The nanobody covered a surface of helices and adjoining loops, where aromatic side chains lay beside charged and polar ones, on its target, a cytochrome b5 heme-binding domain-containing protein from Chaetothyriales. All structures and binding outcomes here were computed rather than measured.

Target sequence: MSNPTIPRGYHDEPKRGHSRVPIELDKPKDDLITYRELSKCDGTDLSRPVLVAIKGTVFDVTRNAAYGSGGPYHVFAGKDPSRALAISSLKPEDCVPEWHDLEDKHKTILDEWYTYFSQCYNIMGKVAGAKNLDP

Starting nanobody, numbered sequentially rather than by an antibody scheme: QVQLVESGGGLVQAGDSLRLSCAASGLTFSKYPMGWFRQAPGREREFVASIYWSGITLYGTDSVKGRFAISRDNAKNTMYLQMNSLKPEDTAVYYCAAGMLIPAAAAVDYWGQGTQVTVSS

Here is the predicted structure of the unmutated complex.
């Protein structure tokens, strides 16, 4: 039996058994990216990056196939799905930016997603006119 | 090389308790959301519980909530599943999982080999 304990996932890079070295990331960019521009970066056009915004911050998730076409997170690509991430939903109708009305438990989960993305993916800018920022 | 090794499974009677362990190596354990899935014969692998970096937990269904408790010990690179008041419908192979940001099997980065739990009536 091949080793099923290390399956290939949709993660943006293979994890080596050493993960003590931080992933090298670019300095965060501060460009303004409209929702229209963001929506084009949904993994359907391979000449574009795949982008996901969380609380209005735009992350480049291109190297993680999970966000690409056919991947389990594709529903988030090209969107700010902060609400869906907070409530652990894959429903397209939950992939919306608004999250401030959620319970504190869900807001904490959203912050964990934000922290994780900040450690794994380059920040490309902010969504222009975002209304879902922290206070 | 990432390895997730489950232990603590076995054959028990309805109403008994078991504690499953998942020892992780080859990854920075504290940086991963961790969880448990289970698979009964002829069924799809189903989400049981997950625990995030901060210790916040999610549970799959009402049938496990209140009976099962997930925890993690980052110093030991080990995750646990305390299973109380076991029922025959809990019979399954239980899999340790790492890296799933949403509780879906397709989103799991790393799987363990599984440990059998059998609950007899």
């Amino acid at each position: 039996m091949s080793n099923p304990t290390i399956p290939r996932g949709y993660h943006d890079e293979p994890k080596r058994g050493h993960s003590r070295v931080p992933i090298e990331l670019d300095k965060p960019k501060d460009d303004l990216i409209t929702y229209r521009e963001l929506s084009k970066c949904d993994g359907t056009d391979l000449s574009r990056p795949v982008l996901v915004a969380i609380k209005g911050t735009v992350f480049d998730v291109t190297r993680n196939a999970a966000y690409g076409s056919g991947g389990p997170y594709h529903v988030f690509a090209g969107k700010d799905p902060s609400r869906a991430l907070a409530i652990s939903s894959l429903k397209p109708e939950d992939c919306v930016p608004e999250w401030h009305d959620l319970e504190d438990k869900h807001k904490t989960i959203l912050d964990e997603w934000y922290t994780y993305f900040s450690q794994c993916y380059n920040i490309m800018g902010k969504v222009a006119g975002a209304k879902n920022l922290d206070p | 090389q990432v390895q997730l090794v489950e232990s603590g499974g076995g054959l028990v009677q309805a109403g008994d308790s078991l504690r499953l362990s998942c020892a992780a190596s080859g990854l920075t354990f504290s940086k991963y959301p961790m969880g448990w899935f289970r698979q009964a014969p002829g069924r799809e692998r189903e989400f049981v519980a997950s625990i995030y970096w901060s210790g916040i937990t999610l549970y799959g269904t009402d049938s496990v909530k209140g009976r099962f408790a997930i925890s993690r010990d980052n110093a030991k690179n080990t995750m646990y599943l305390q299973m109380n008041s076991l029922k025959p419908e809990d019979t399954a192979v239980y899999y340790c999982a790492a890296g799933m940001l949403i509780p879906a099997a397709a989103a799991v980065d790393y799987w363990g080999q599984g440990t059998q739990v059998t609950v007899s009536s």

The first step combined three binder mutations: Tyr32→Asn in CDR1, Ile56→Asp in CDR2 and Leu101→Phe in CDR3. On the target, Tyr32 had grazed Lys15, Ile56 had rested against Thr108 and Ile109, and Leu101 had met Tyr73, Trp113 and Tyr116. Following these mutations, predicted binding was worse than at the start. No reliable pose emerged; a charge beside target Ile109 or a ring crowding the aromatics may have been responsible.

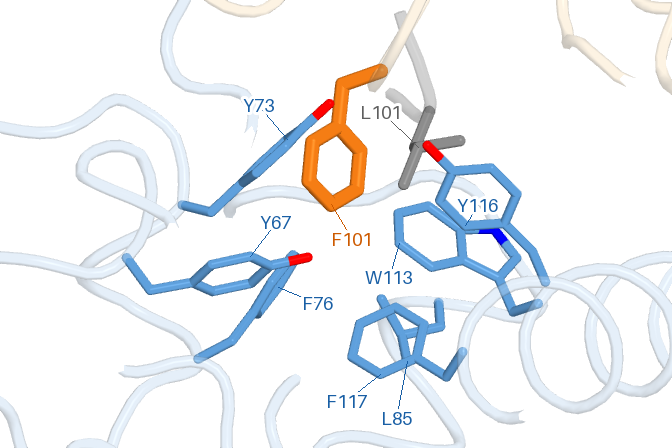
Leu101→Phe overlaid on the earlier pose near target Tyr73, Trp113 and Tyr116, with the old side chain gray, the new orange and target residues blue. Only one of the repeated predictions is pictured each time, with dashes for its possible hydrogen bonds; the text follows the consensus of the predictions, so the two can differ.

Thr57→Lys changed a CDR2 residue that had a backbone hydrogen bond with target Lys105. It produced weaker predicted binding. The pose was uncertain, although repulsion between the lysines was a plausible cause.

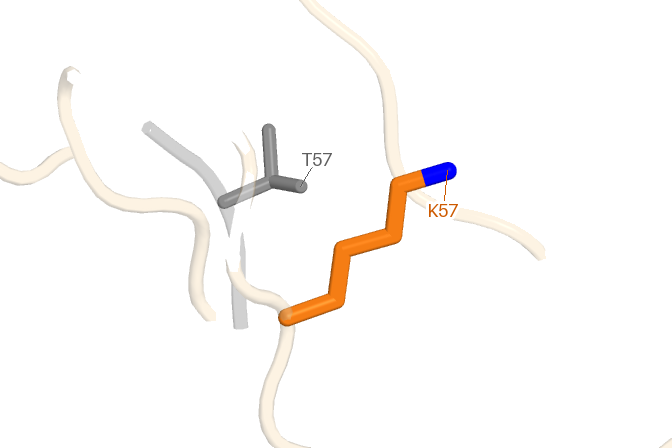
Thr57→Lys, with no target residue near enough to draw.

Tyr52→Asn and Leu101→Trp came next. Tyr52, in CDR2, had hydrogen-bonded to target Ser88 and touched Ile109, while Leu101 had faced the aromatics. The predicted verdict was impairment. The complex could not be placed reliably, but a large ring at 101 may again have fitted poorly.

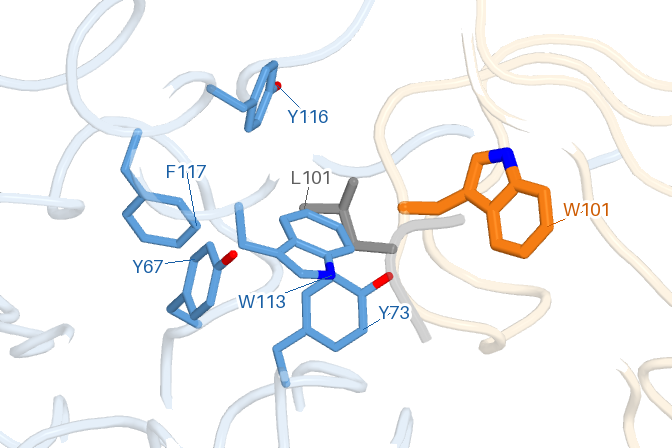
Leu101→Trp with target Tyr73, Trp113 and Tyr116.

Trp53→Met, in CDR2, was paired with Ile102→Leu, in CDR3. Trp53 had lain against target Glu112 and Tyr116, and Ile102 against target Tyr73, Phe76, Ser88, Leu90 and Trp113. Against the running best, predicted binding was stronger, and both mutations were kept. In a different pose, Met53 gained a backbone hydrogen bond with Glu112, while Leu102 lost the Phe76 contact and a backbone bond with Tyr73. The slimmer methionine may have let the loops reseat, though neither mutation was tested alone.

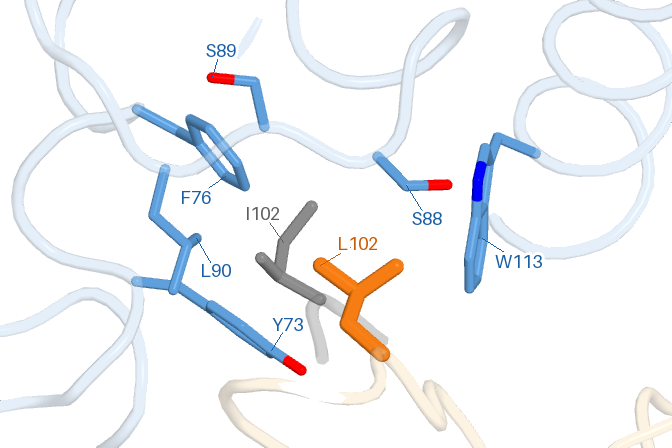
Ile102→Leu with target Tyr73, Ser88, Leu90 and Trp113.

Met100→Asp and Ala107→Val altered CDR3 residues that both touched target Tyr73 and made backbone hydrogen bonds with it; Met100 also met target Phe76, Trp113 and Tyr116. Following this pair, predicted binding was far worse. No dependable pose resulted. Burying a carboxylate among aromatic rings was probably costly, and valine may have added crowding.

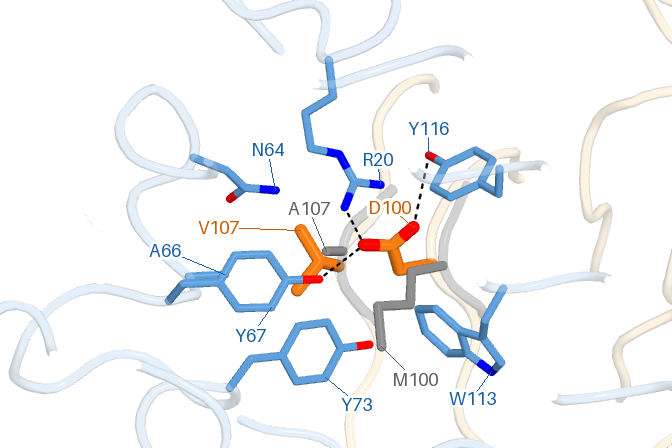
Met100→Asp and Ala107→Val with target Tyr73, Trp113 and Tyr116.

Gly26→Ser changed a CDR1 residue without steady contacts, and Tyr110→Arg a CDR3 residue lying against target Arg20. Together they produced weaker predicted binding. The pose was unresolved, but two facing arginines could have repelled each other.

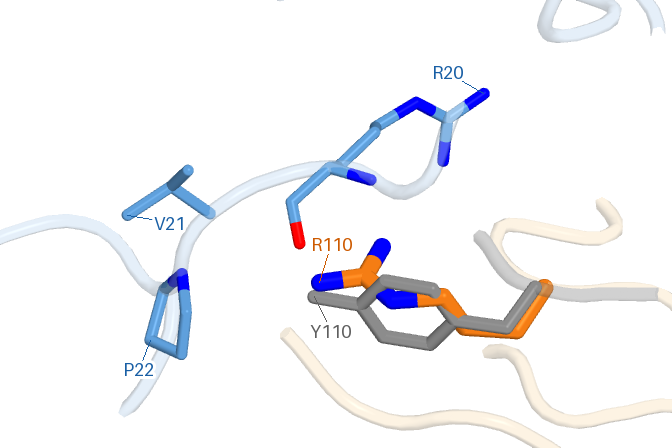
Tyr110→Arg overlaid on the earlier pose near target Arg20, Val21 and Pro22.

Ser54→Arg, Leu101→Ile and Ala107→Gly formed the next step. Ser54, in CDR2, had hydrogen-bonded to target Glu112, Leu101 now only grazed target Trp113, and Ala107 held target Tyr73. The predicted verdict was improvement, and all three were carried forward. Arg54 kept a backbone bond with Glu112 and lay against it, Ile101 and Gly107 only brushed Tyr73, and binder Trp111 left target Pro14. Charge complementarity with Glu112 was a likely contributor, but was not isolated.

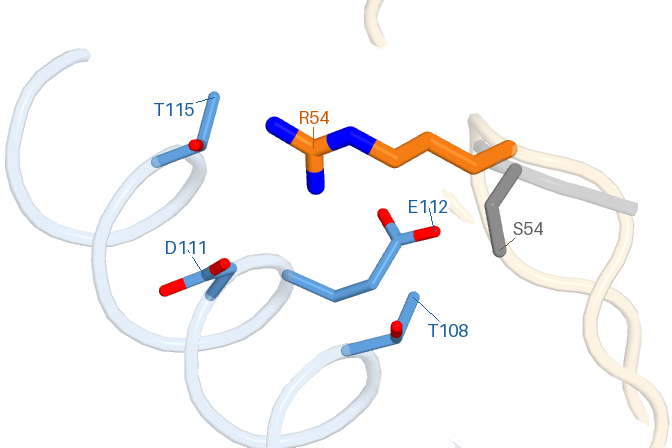
Ser54→Arg with target Asp111, Glu112 and Thr115.

Tyr52→Thr replaced a ring that now rested on target Ile109 and Glu112. Against the running best, predicted binding was equivalent, and tyrosine stayed. In a shifted pose, Thr52 hydrogen-bonded to Glu112, while binder Met100 left target Tyr116. The new bond perhaps offset the lost packing.

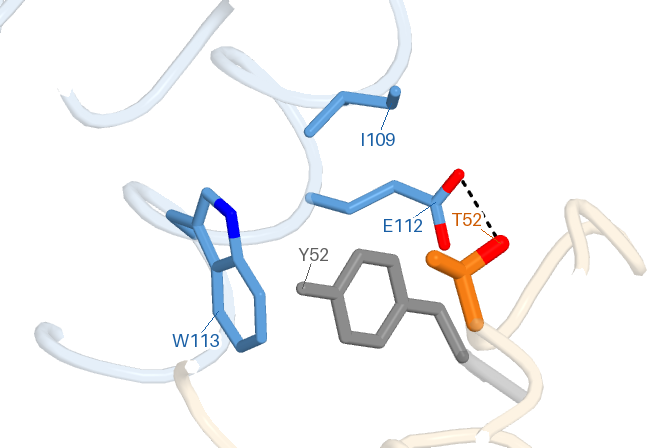
Tyr52→Thr with target Ile109, Glu112 and Trp113.

Tyr32→Leu changed a residue now lying against target Tyr116. Following it, the target was predicted to be bound about as well as before, and the mutation was not kept. Leu32 preserved that contact, suggesting that a nonpolar side chain sufficed, while a shift in pose traded aromatic contacts elsewhere.

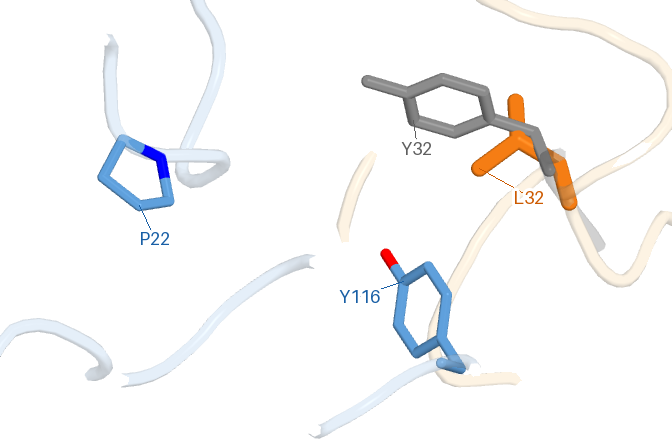
Tyr32→Leu with target Pro22 and Tyr116.

Met53→Ala, Ile101→Leu and Ala104→Pro were introduced together. Met53 had pressed against target Glu112 and Thr115; in CDR3, Ile101 had grazed target Tyr73, and Ala104 target Pro4 and Thr5. They produced far weaker predicted binding. Ala53 kept the backbone bond but lost the packing, Leu101 and Pro104 made only glancing contacts, and binder Lys31 and Ile56 lost packing against target Gln119 and Lys105, respectively. Shortening residue 53 or stiffening CDR3 could have been responsible.

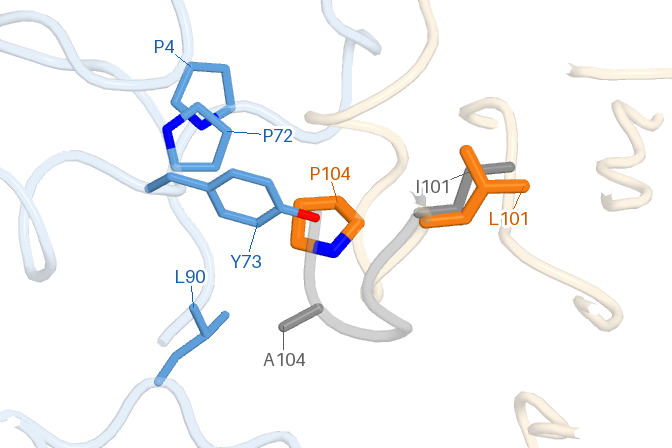
Ala104→Pro and Ile101→Leu with target Pro4, Pro72, Tyr73 and Leu90.

Asp109→Tyr replaced a CDR3 residue hydrogen-bonded to target Tyr116. The predicted verdict was impairment. Tyr109 reached target Tyr10 and Tyr73 and hydrogen-bonded to Asn64, but the pose shifted, and CDR1 lost its bond with target Gln119 and a contact with Tyr116. The losses apparently outweighed the gains.

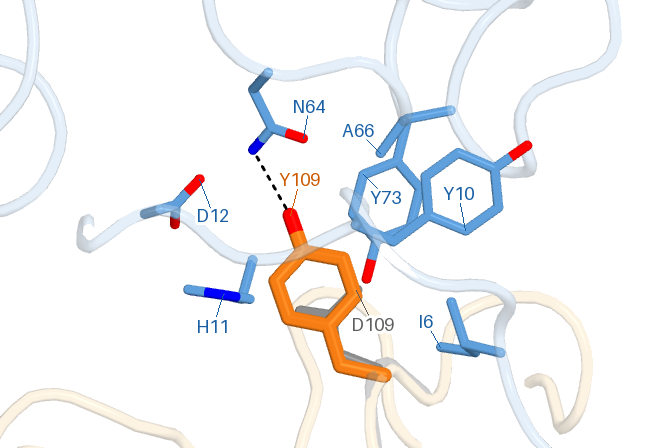
Asp109→Tyr, with the old binder overlaid on the new pose, near target Tyr10, Asn64 and Tyr73.

Pro33→Asp, Tyr59→Asp and Leu102→Tyr spanned all three CDRs. Pro33 had touched target Tyr116, Tyr59 had no steady partner, and Leu102 had sat among target Tyr73, Phe76, Ser88 and Trp113. Following these mutations, predicted binding was far worse. Without a trustworthy pose, charge at 33 and bulk at 102 remained only possible causes.

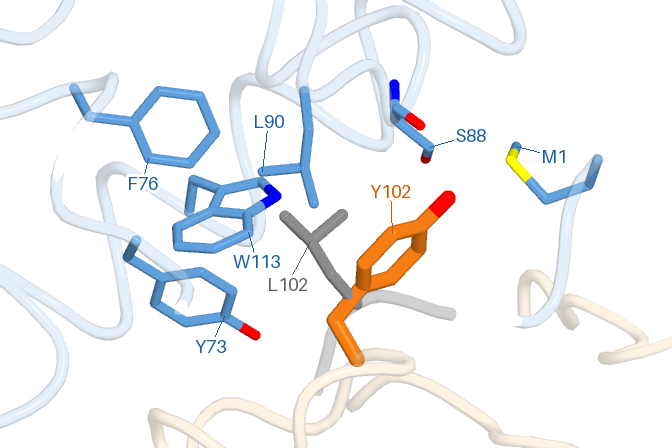
Leu102→Tyr overlaid on the earlier pose near target Tyr73, Phe76 and Trp113.

Met100→Leu accompanied Tyr110→Phe. Met100 had contacted target Trp113 and Tyr116 and made a backbone bond with Tyr73, while Tyr110 had skimmed target His18, Ser19 and Arg20. Against the running best, predicted binding was weaker. In a shifted pose, Leu100 touched Tyr73 and Trp113 without that bond, and Phe110 grazed Arg20. Branched leucine may have suited the aromatic cluster less than flexible methionine.

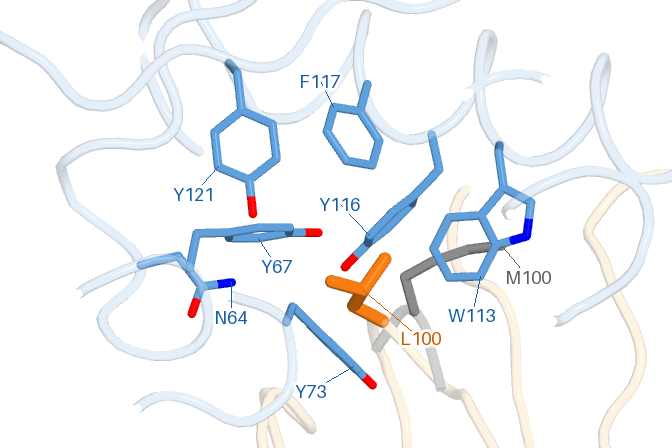
Met100→Leu with target Tyr73, Trp113 and Tyr116.

Leu58→Asn changed a CDR2 residue in light contact with target Ser88 and Ile109. It produced far tighter predicted binding and was kept. Asn58 only brushed those residues and target Lys105, but the pose shifted. Binder Pro33 and Tyr52 reached target Trp113, and framework Gln1 bonded backbone to backbone with target Gly17, while Met100 left target Tyr116 and Leu102 left Trp113. The asparagine's own contacts did not explain the gain, which may have come from this reseating.

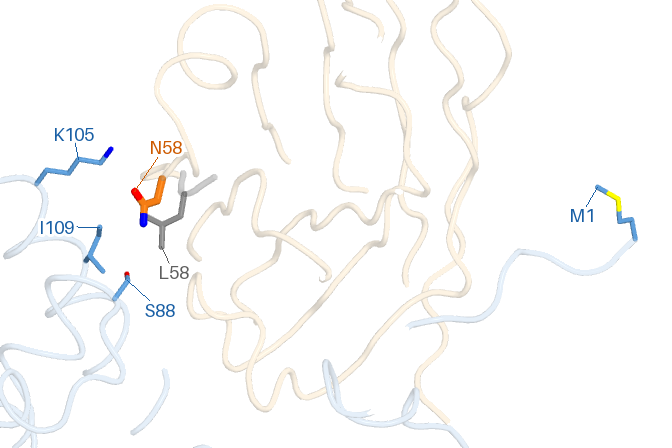
Leu58→Asn with target Ser88, Lys105 and Ile109.

Gly55→Phe altered a CDR2 residue with no lasting target contact. The predicted verdict was severe impairment. No reliable pose was found; the turn may have depended on glycine's backbone freedom.

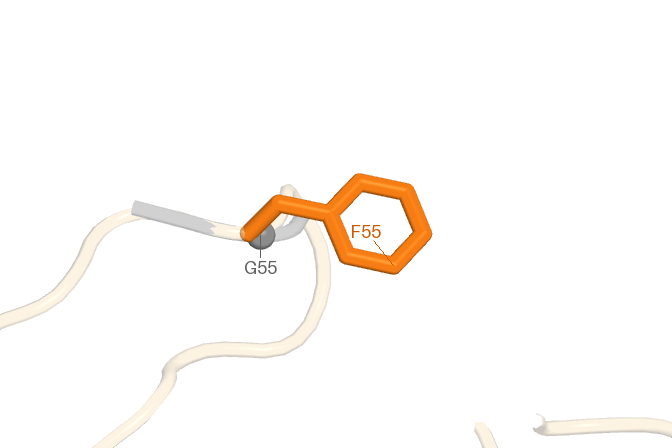
Gly55→Phe overlaid on the earlier pose, with no target residue near enough to draw.

The overall best design carried Trp53→Met, Ser54→Arg, Leu58→Asn, Leu101→Ile, Ile102→Leu and Ala107→Gly. It was predicted to bind far better than the start, with moderate confidence in its interface.

Final sequence: QVQLVESGGGLVQAGDSLRLSCAASGLTFSKYPMGWFRQAPGREREFVASIYMRGITNYGTDSVKGRFAISRDNAKNTMYLQMNSLKPEDTAVYYCAAGMILPAAAGVDYWGQGTQVTVSS

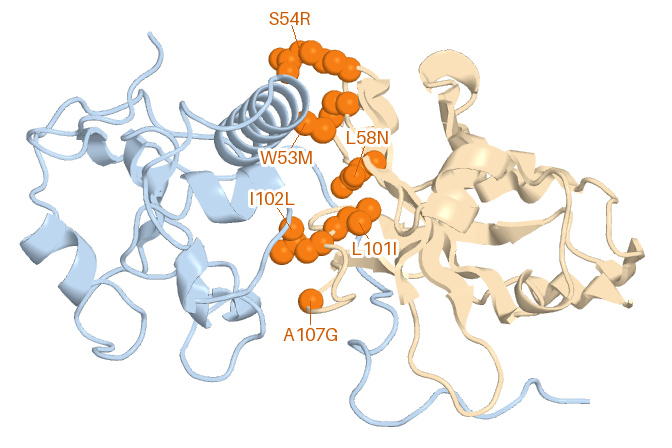
The final complex, with the target pale blue, the binder pale orange and mutated side chains as orange spheres.

Overall, the predictions favored nonpolar side chains of moderate size against the target's aromatics: Met100 among Tyr73, Phe76, Trp113 and Phe117, Leu102 beside Tyr73, Phe76 and Leu90, and Pro33 against Trp113 and Tyr116. The binder's small Ala106 and Gly107 added backbone bonds with Tyr73. Along the target helix, the favored CDR2 had Met53 packed against Glu112, Arg54 forming a salt bridge with it, and Ile56 beside Ile109. Single mutations supported glycine at 55, threonine at 57 and asparagine at 58, while leucine at 32 and threonine at 52 were tolerated. The predictions disfavored phenylalanine at 55, lysine at 57 and tyrosine at 109. Less certainly, because these came in combinations, they also disfavored acidic residues at 33, 56 and 100, large rings at 101 and 102, alanine at 53, and arginine facing target Arg20.